The target is a HEPN domain-containing protein from Pseudomonadota.

Target sequence, possibly a single domain of the protein: MSKGRKIAACLELAEGCAHDARLLIGAASRNAAYLASQAAEHIITAVATSEDIHIERKDAHQLDTIIRRLPPEHPDHAMLTSISFLEAYSTSYRYGTPTGRVPISPPMDRVAAALERIDTLITELRRHFAIEEGGGTARNVAPRR

Starting minibinder sequence: SLSSDELSRLILEAARREARRLAGKSNWIVMAVVARILEKQGISEREVRRAWLDMSEEQQERFREVRAEIRAAA

All structures and outcomes here are predictions from a structural model and have not been verified by measurement.

Problem: What does F63→Y, in the binder's helix 4, do?

Solution: It is predicted to be neutral. Either ring only grazes target D52. Binder W52 and R64 lose their packing against target F129 and D52, respectively, at no evident cost. The starting design remains the parent, on which the next edit is made.

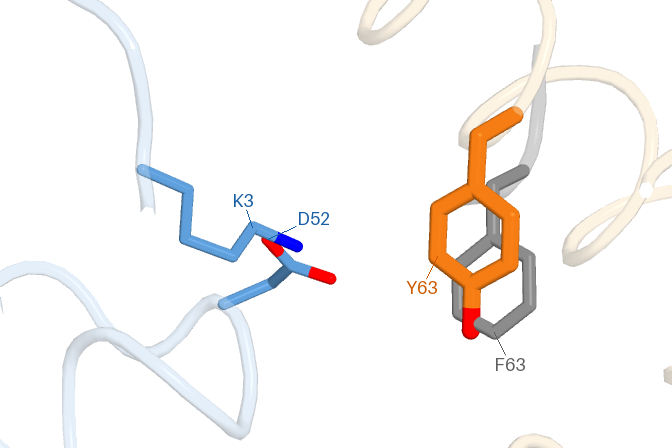
F63→Y near target K3 and D52, with the old side chain gray, the new one orange and target residues blue. The close-ups each come from a single predicted structure, whose polar contacts are dashed; some don't hold up in repeat predictions, and the text doesn't count them.

Problem: How does W52→I, in helix 3, fare?

Solution: It comes out level with the parent and is not kept. Tryptophan rests against target K3, S50 and F129, whereas isoleucine makes no lasting contact. New packing elsewhere may compensate: binder W28 meets target L125, and binder M31 meets target H128 and F129.

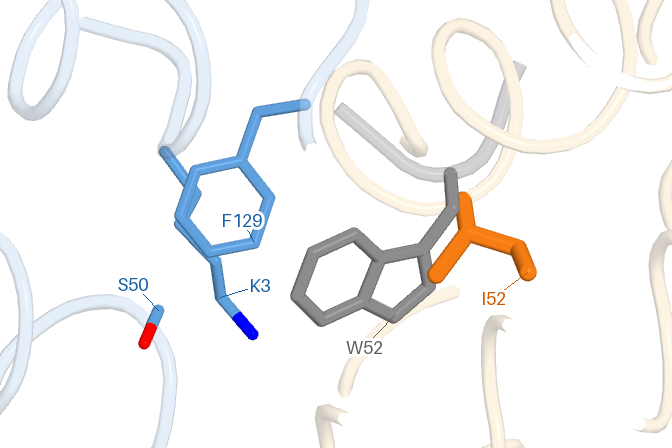
W52→I beside target K3, S50 and F129.

Problem: What follows from I29→T, in helix 2?

Solution: The edit is predicted to strengthen binding, and this design becomes the parent. Isoleucine merely lies against target E73, while threonine hydrogen-bonds to it; a hydroxyl plausibly suits this acidic neighbour better. Target E73 also gains packing from binder K25 and a hydrogen bond from binder S26.

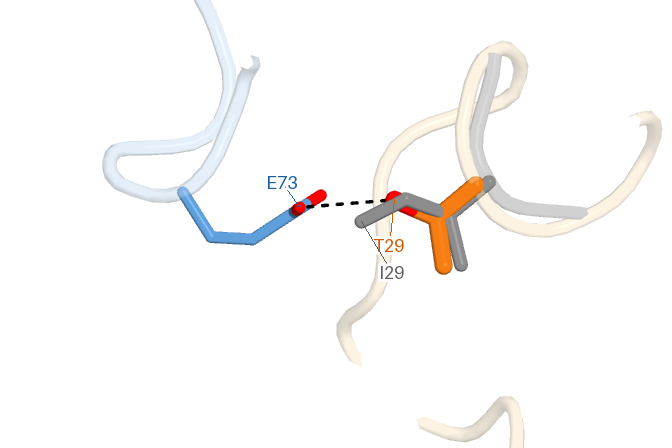
I29→T beside target E73.

Problem: What is the effect of E57→D, in helix 4?

Solution: Predicted binding is essentially unchanged, so the parent stays. Both acids only brush target M1, and a new hydrogen bond from binder Q60 to target K3 brings no clear advantage.

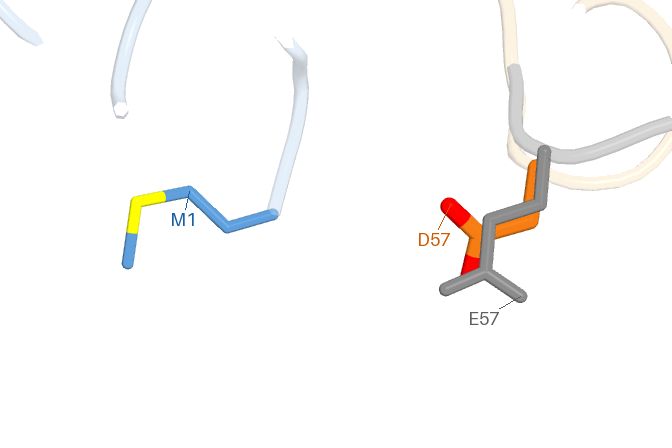
E57→D beside target M1.

Problem: How does the loop edit M55→G compare with the parent?

Solution: It is inferior by the score and is dropped. Methionine hardly reaches target S2, and glycine has no stable contact. Elsewhere, binder R49 loses a hydrogen bond to target H128, binder R50 its bond to the target A130 backbone, and binder W52 its packing against target K3. Glycine's flexibility may unsettle the adjoining helix 3.

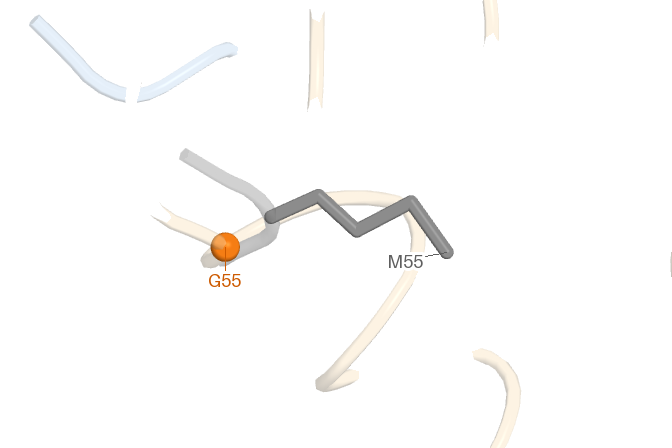
M55→G, with no target residue near enough to draw.

Problem: What happens with N27→Y, in helix 2?

Solution: It is predicted to weaken binding greatly and is discarded. Asparagine hydrogen-bonds to target D52 and the backbone of target S50, and meets target E51 through packing and a backbone hydrogen bond. The tyrosine design cannot be placed reliably on the target, suggesting that a bulky ring does not fit this polar network.

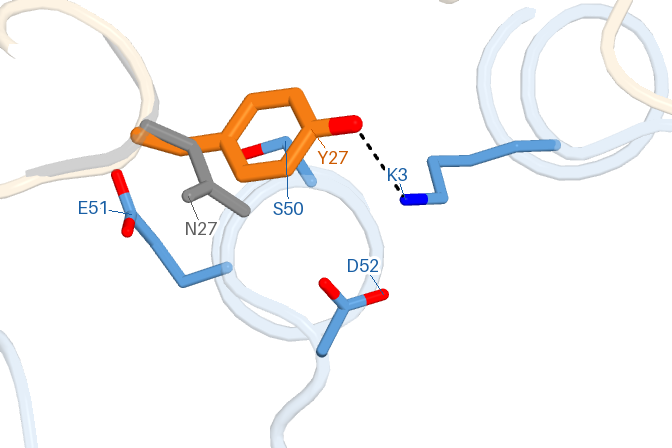
N27→Y among target K3, S50, E51 and D52.

Problem: What does W28→K, also in helix 2, do?

Solution: It is predicted to improve binding and is carried forward. Lysine keeps tryptophan's backbone hydrogen bond to target E51 and its packing against target H74, P75 and H128. It adds packing against target D76 and salt bridges to target D76 and E124. These charge pairs probably outweigh the hydrogen bond lost between binder R49 and the target H128 backbone.

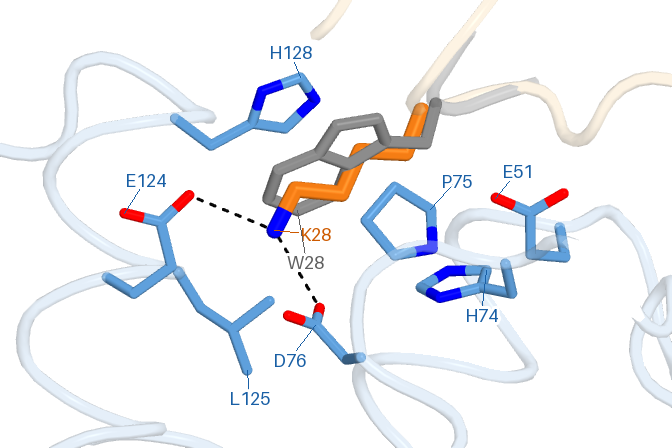
W28→K among target E51, H74, P75, D76, E124, L125 and H128.

Problem: How do S26→N, in a loop, and L53→E, in helix 3, fare together?

Solution: They come out far behind in the prediction, with no dependable placement, and neither is kept. In the parent, serine hydrogen-bonds to target E73 and nestles against target P71 and H74. Leucine contacts target G4, I7, F129 and I131, with a backbone hydrogen bond to G4. Crowding in the loop or a charge on this nonpolar patch could be responsible; the pair does not separate them.

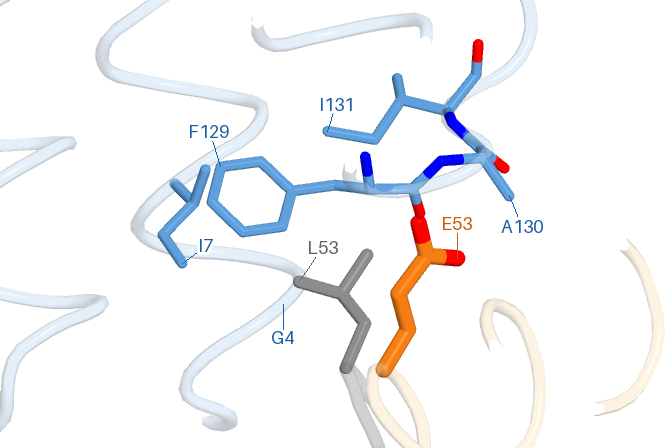
L53→E laid onto the parent's pose, near target G4, I7, F129, A130 and I131.

Problem: What is the effect of K28→I, in helix 2?

Solution: It is predicted to be deleterious, so lysine stays. Isoleucine retains the backbone bond to target E51 and packs against target H74, P75, H128 and now F129, but the salt bridges to target D76 and E124 disappear. Charge pairing appears to matter more here than added nonpolar contact.

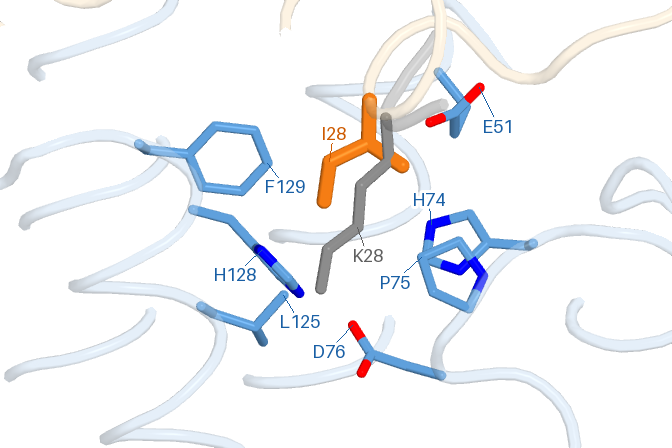
K28→I among target E51, H74, P75, D76, H128 and F129.

Problem: How does R46→Y, in helix 3, fare?

Solution: It is predicted to impair binding and is set aside. Both residues lie against target A130, but only arginine forms a salt bridge with target E132, whose loss is the likely cause.

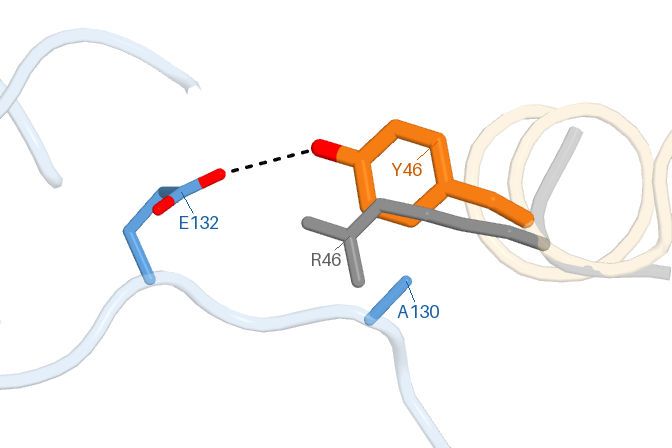
R46→Y beside target A130 and E132.

Problem: What follows from the loop edit S26→T?

Solution: The design is far inferior by the score, and serine stays. Threonine sits against target P71, E73 and H74, but serine's backbone and side-chain hydrogen bonds to E73 vanish, as does the packing of binder K25 there. The extra methyl group may push the loop out of its hydrogen-bonding geometry.

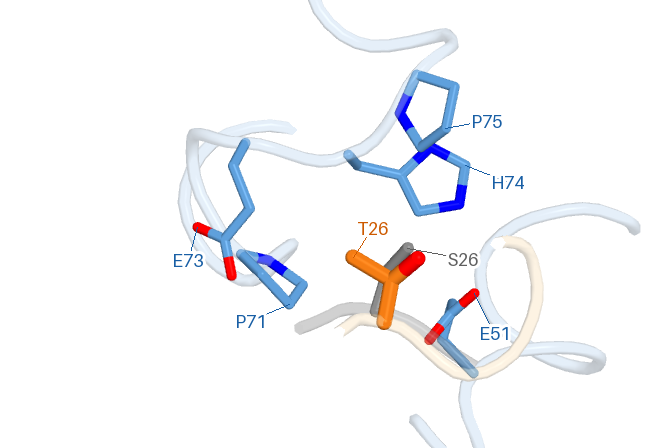
S26→T near target E51, P71, E73, H74 and P75.

Problem: What does R50→F, in helix 3, do?

Solution: It is predicted to weaken binding sharply and is dropped. Arginine rests on target A130 and hydrogen-bonds to its backbone. Phenylalanine instead meets target N140, V141, A142 and P143, while binder R46 and L53 gain packing against target P143 and K3, respectively. This new packing apparently cannot replace arginine's hold on A130.

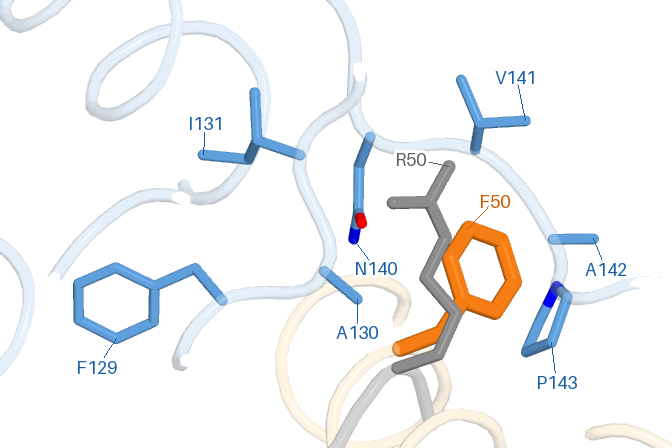
R50→F near target F129 to I131 and N140 to P143.

Problem: How does N27→L, in helix 2, compare with the parent?

Solution: It comes out far behind in the prediction and is not kept. No reliable complex emerges. Leucine is close to asparagine in size, but its side chain cannot hydrogen-bond to target S50 or D52. Taken with the tyrosine result, this suggests that the position needs both compactness and polarity.

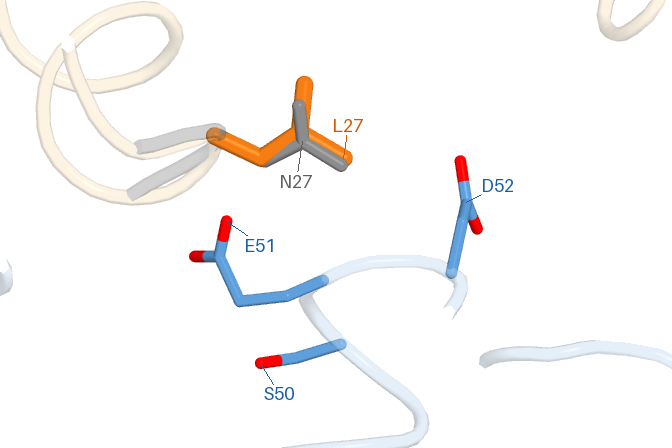
N27→L beside target S50, E51 and D52.

Problem: What happens when the loop edit K25→G joins R50→A in helix 3?

Solution: The pair is predicted to be strongly deleterious, with an uncertain binding position, and the parent stands. The edits remove the lysine that leans on target E73 and the arginine that bonds to the target A130 backbone. Either loss, or both, could matter.

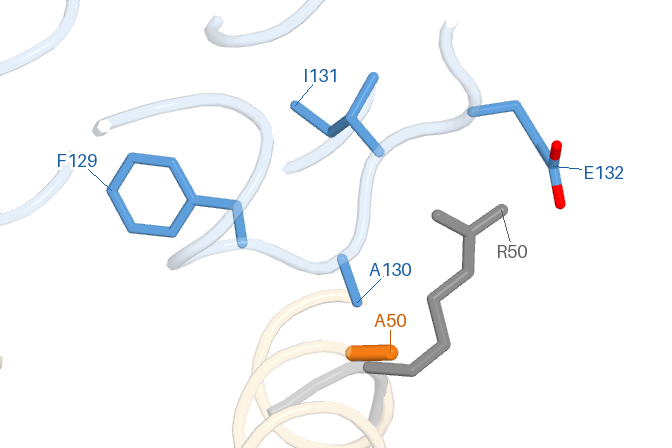
R50→A laid onto the parent's pose, near target F129, A130, I131 and E132.

Problem: What is the joint effect of L53→K, in helix 3, and Q60→E, in helix 4?

Solution: They are predicted to impair binding severely, and both are discarded. In the parent, leucine covers target G4, I7, F129 and I131, and glutamine lies against target K3; the edited design has no trustworthy placement. Charge at binder position 53 is again a suspect, though neither charged residue is tested alone.

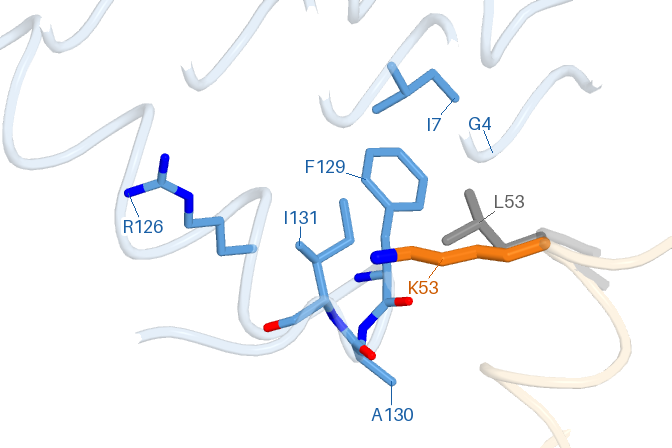
L53→K laid onto the parent's pose, near target G4, I7, R126, F129 and I131.

Problem: How does E57→Y, in helix 4, fare?

Solution: It is inferior by the score, so glutamate stays. Glutamate only skims target M1 and tyrosine holds no persistent contact, so the contacts do not explain the decline.

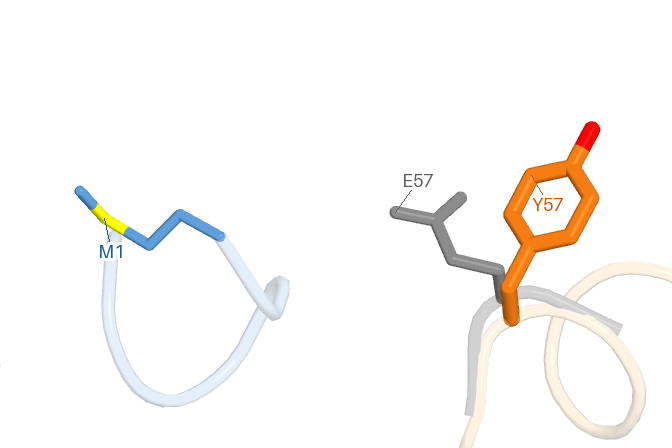
E57→Y beside target M1.

Problem: What does the loop edit S26→Y do?

Solution: It is predicted to weaken binding greatly and is dropped. Serine fits against target P71 and H74 while bonding to target E73, whereas the tyrosine design finds no convincing position. As with threonine, a larger side chain seems hard to accommodate, even one with a hydroxyl.

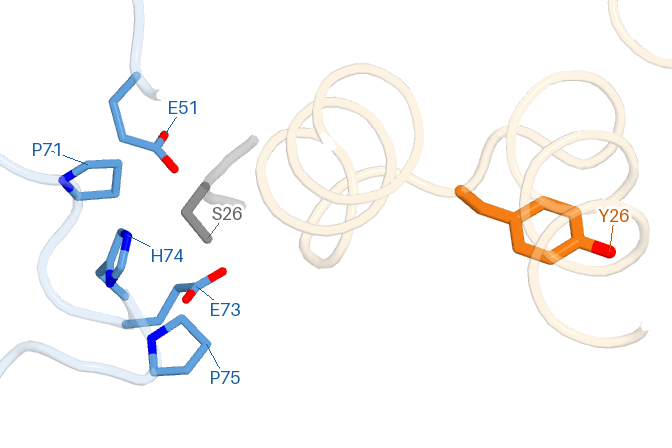
S26→Y laid onto the parent's pose, near target E51, P71, E73, H74 and P75.

Problem: How do R46→K and L53→I, both in helix 3, fare together?

Solution: They come out ahead in the prediction, and this design becomes the parent. Lysine preserves the packing against target A130 and the salt bridge to target E132. Isoleucine keeps the backbone bond to target G4 and packing against target G4 and F129, but leaves target I7 and I131. Binder Q60 gains a hydrogen bond to target K3, although that bond also appears in the neutral E57→D design. The contacts do not clearly explain the gain, and neither edit can be credited alone.

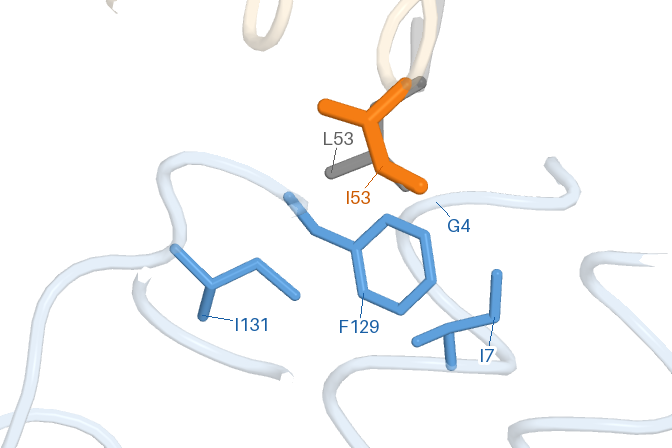
L53→I beside target G4, I7, F129 and I131.

Problem: What follows from T29→R with M31→T, both in helix 2?

Solution: The design is far inferior by the score, cannot be positioned with confidence, and is not kept. In the parent, threonine hydrogen-bonds to target E73 and methionine only grazes target H128. Arginine might be too long despite its complementary charge, but its effect cannot be separated from that of M31→T.

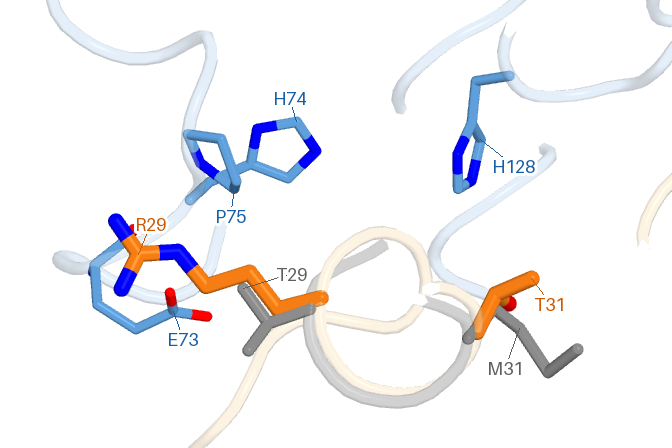
T29→R and M31→T laid onto the parent's pose, near target E73, H74, P75 and H128.

The best design overall carries W28→K, I29→T, R46→K and L53→I. It comes out far ahead of the start in the prediction, and its interface is modelled with confidence.

Final sequence: SLSSDELSRLILEAARREARRLAGKSNKTVMAVVARILEKQGISEKEVRRAWIDMSEEQQERFREVRAEIRAAA

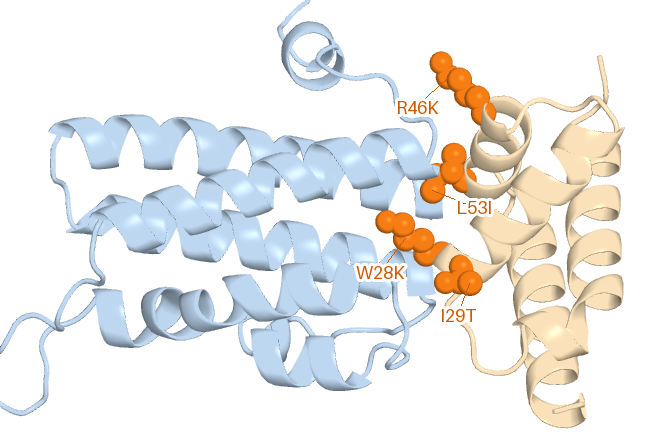
The final complex, with the target pale blue, the binder pale orange and side chains that differ from the start as orange spheres.

The predictions favor a closely fitted polar segment at binder positions 25 to 29. Small S26 and the hydroxyl of T29 hydrogen-bond to target E73, with binder K25 packed alongside. The compact amide of binder N27 engages target S50 to D52, and the long, positive side chain of binder K28 reaches target D76 and E124.

In helix 3, they favor a positive residue at 46 for target E132, arginine at 50 for the target A130 backbone, and probably a branched nonpolar residue at 53 against target G4 and F129. Binder positions 52 and 63 tolerate the replacements tried.

The predictions argue against enlarging binder residue 26, placing bulky or nonpolar residues at 27, removing the positive side chains at 28, 46 or 50, and introducing glycine at 55 or tyrosine at 57. Charge at 53 also looks unfavorable, though only on evidence from paired edits. On this surface, extra packing is predicted to be a poor trade for a well-placed hydrogen bond or salt bridge.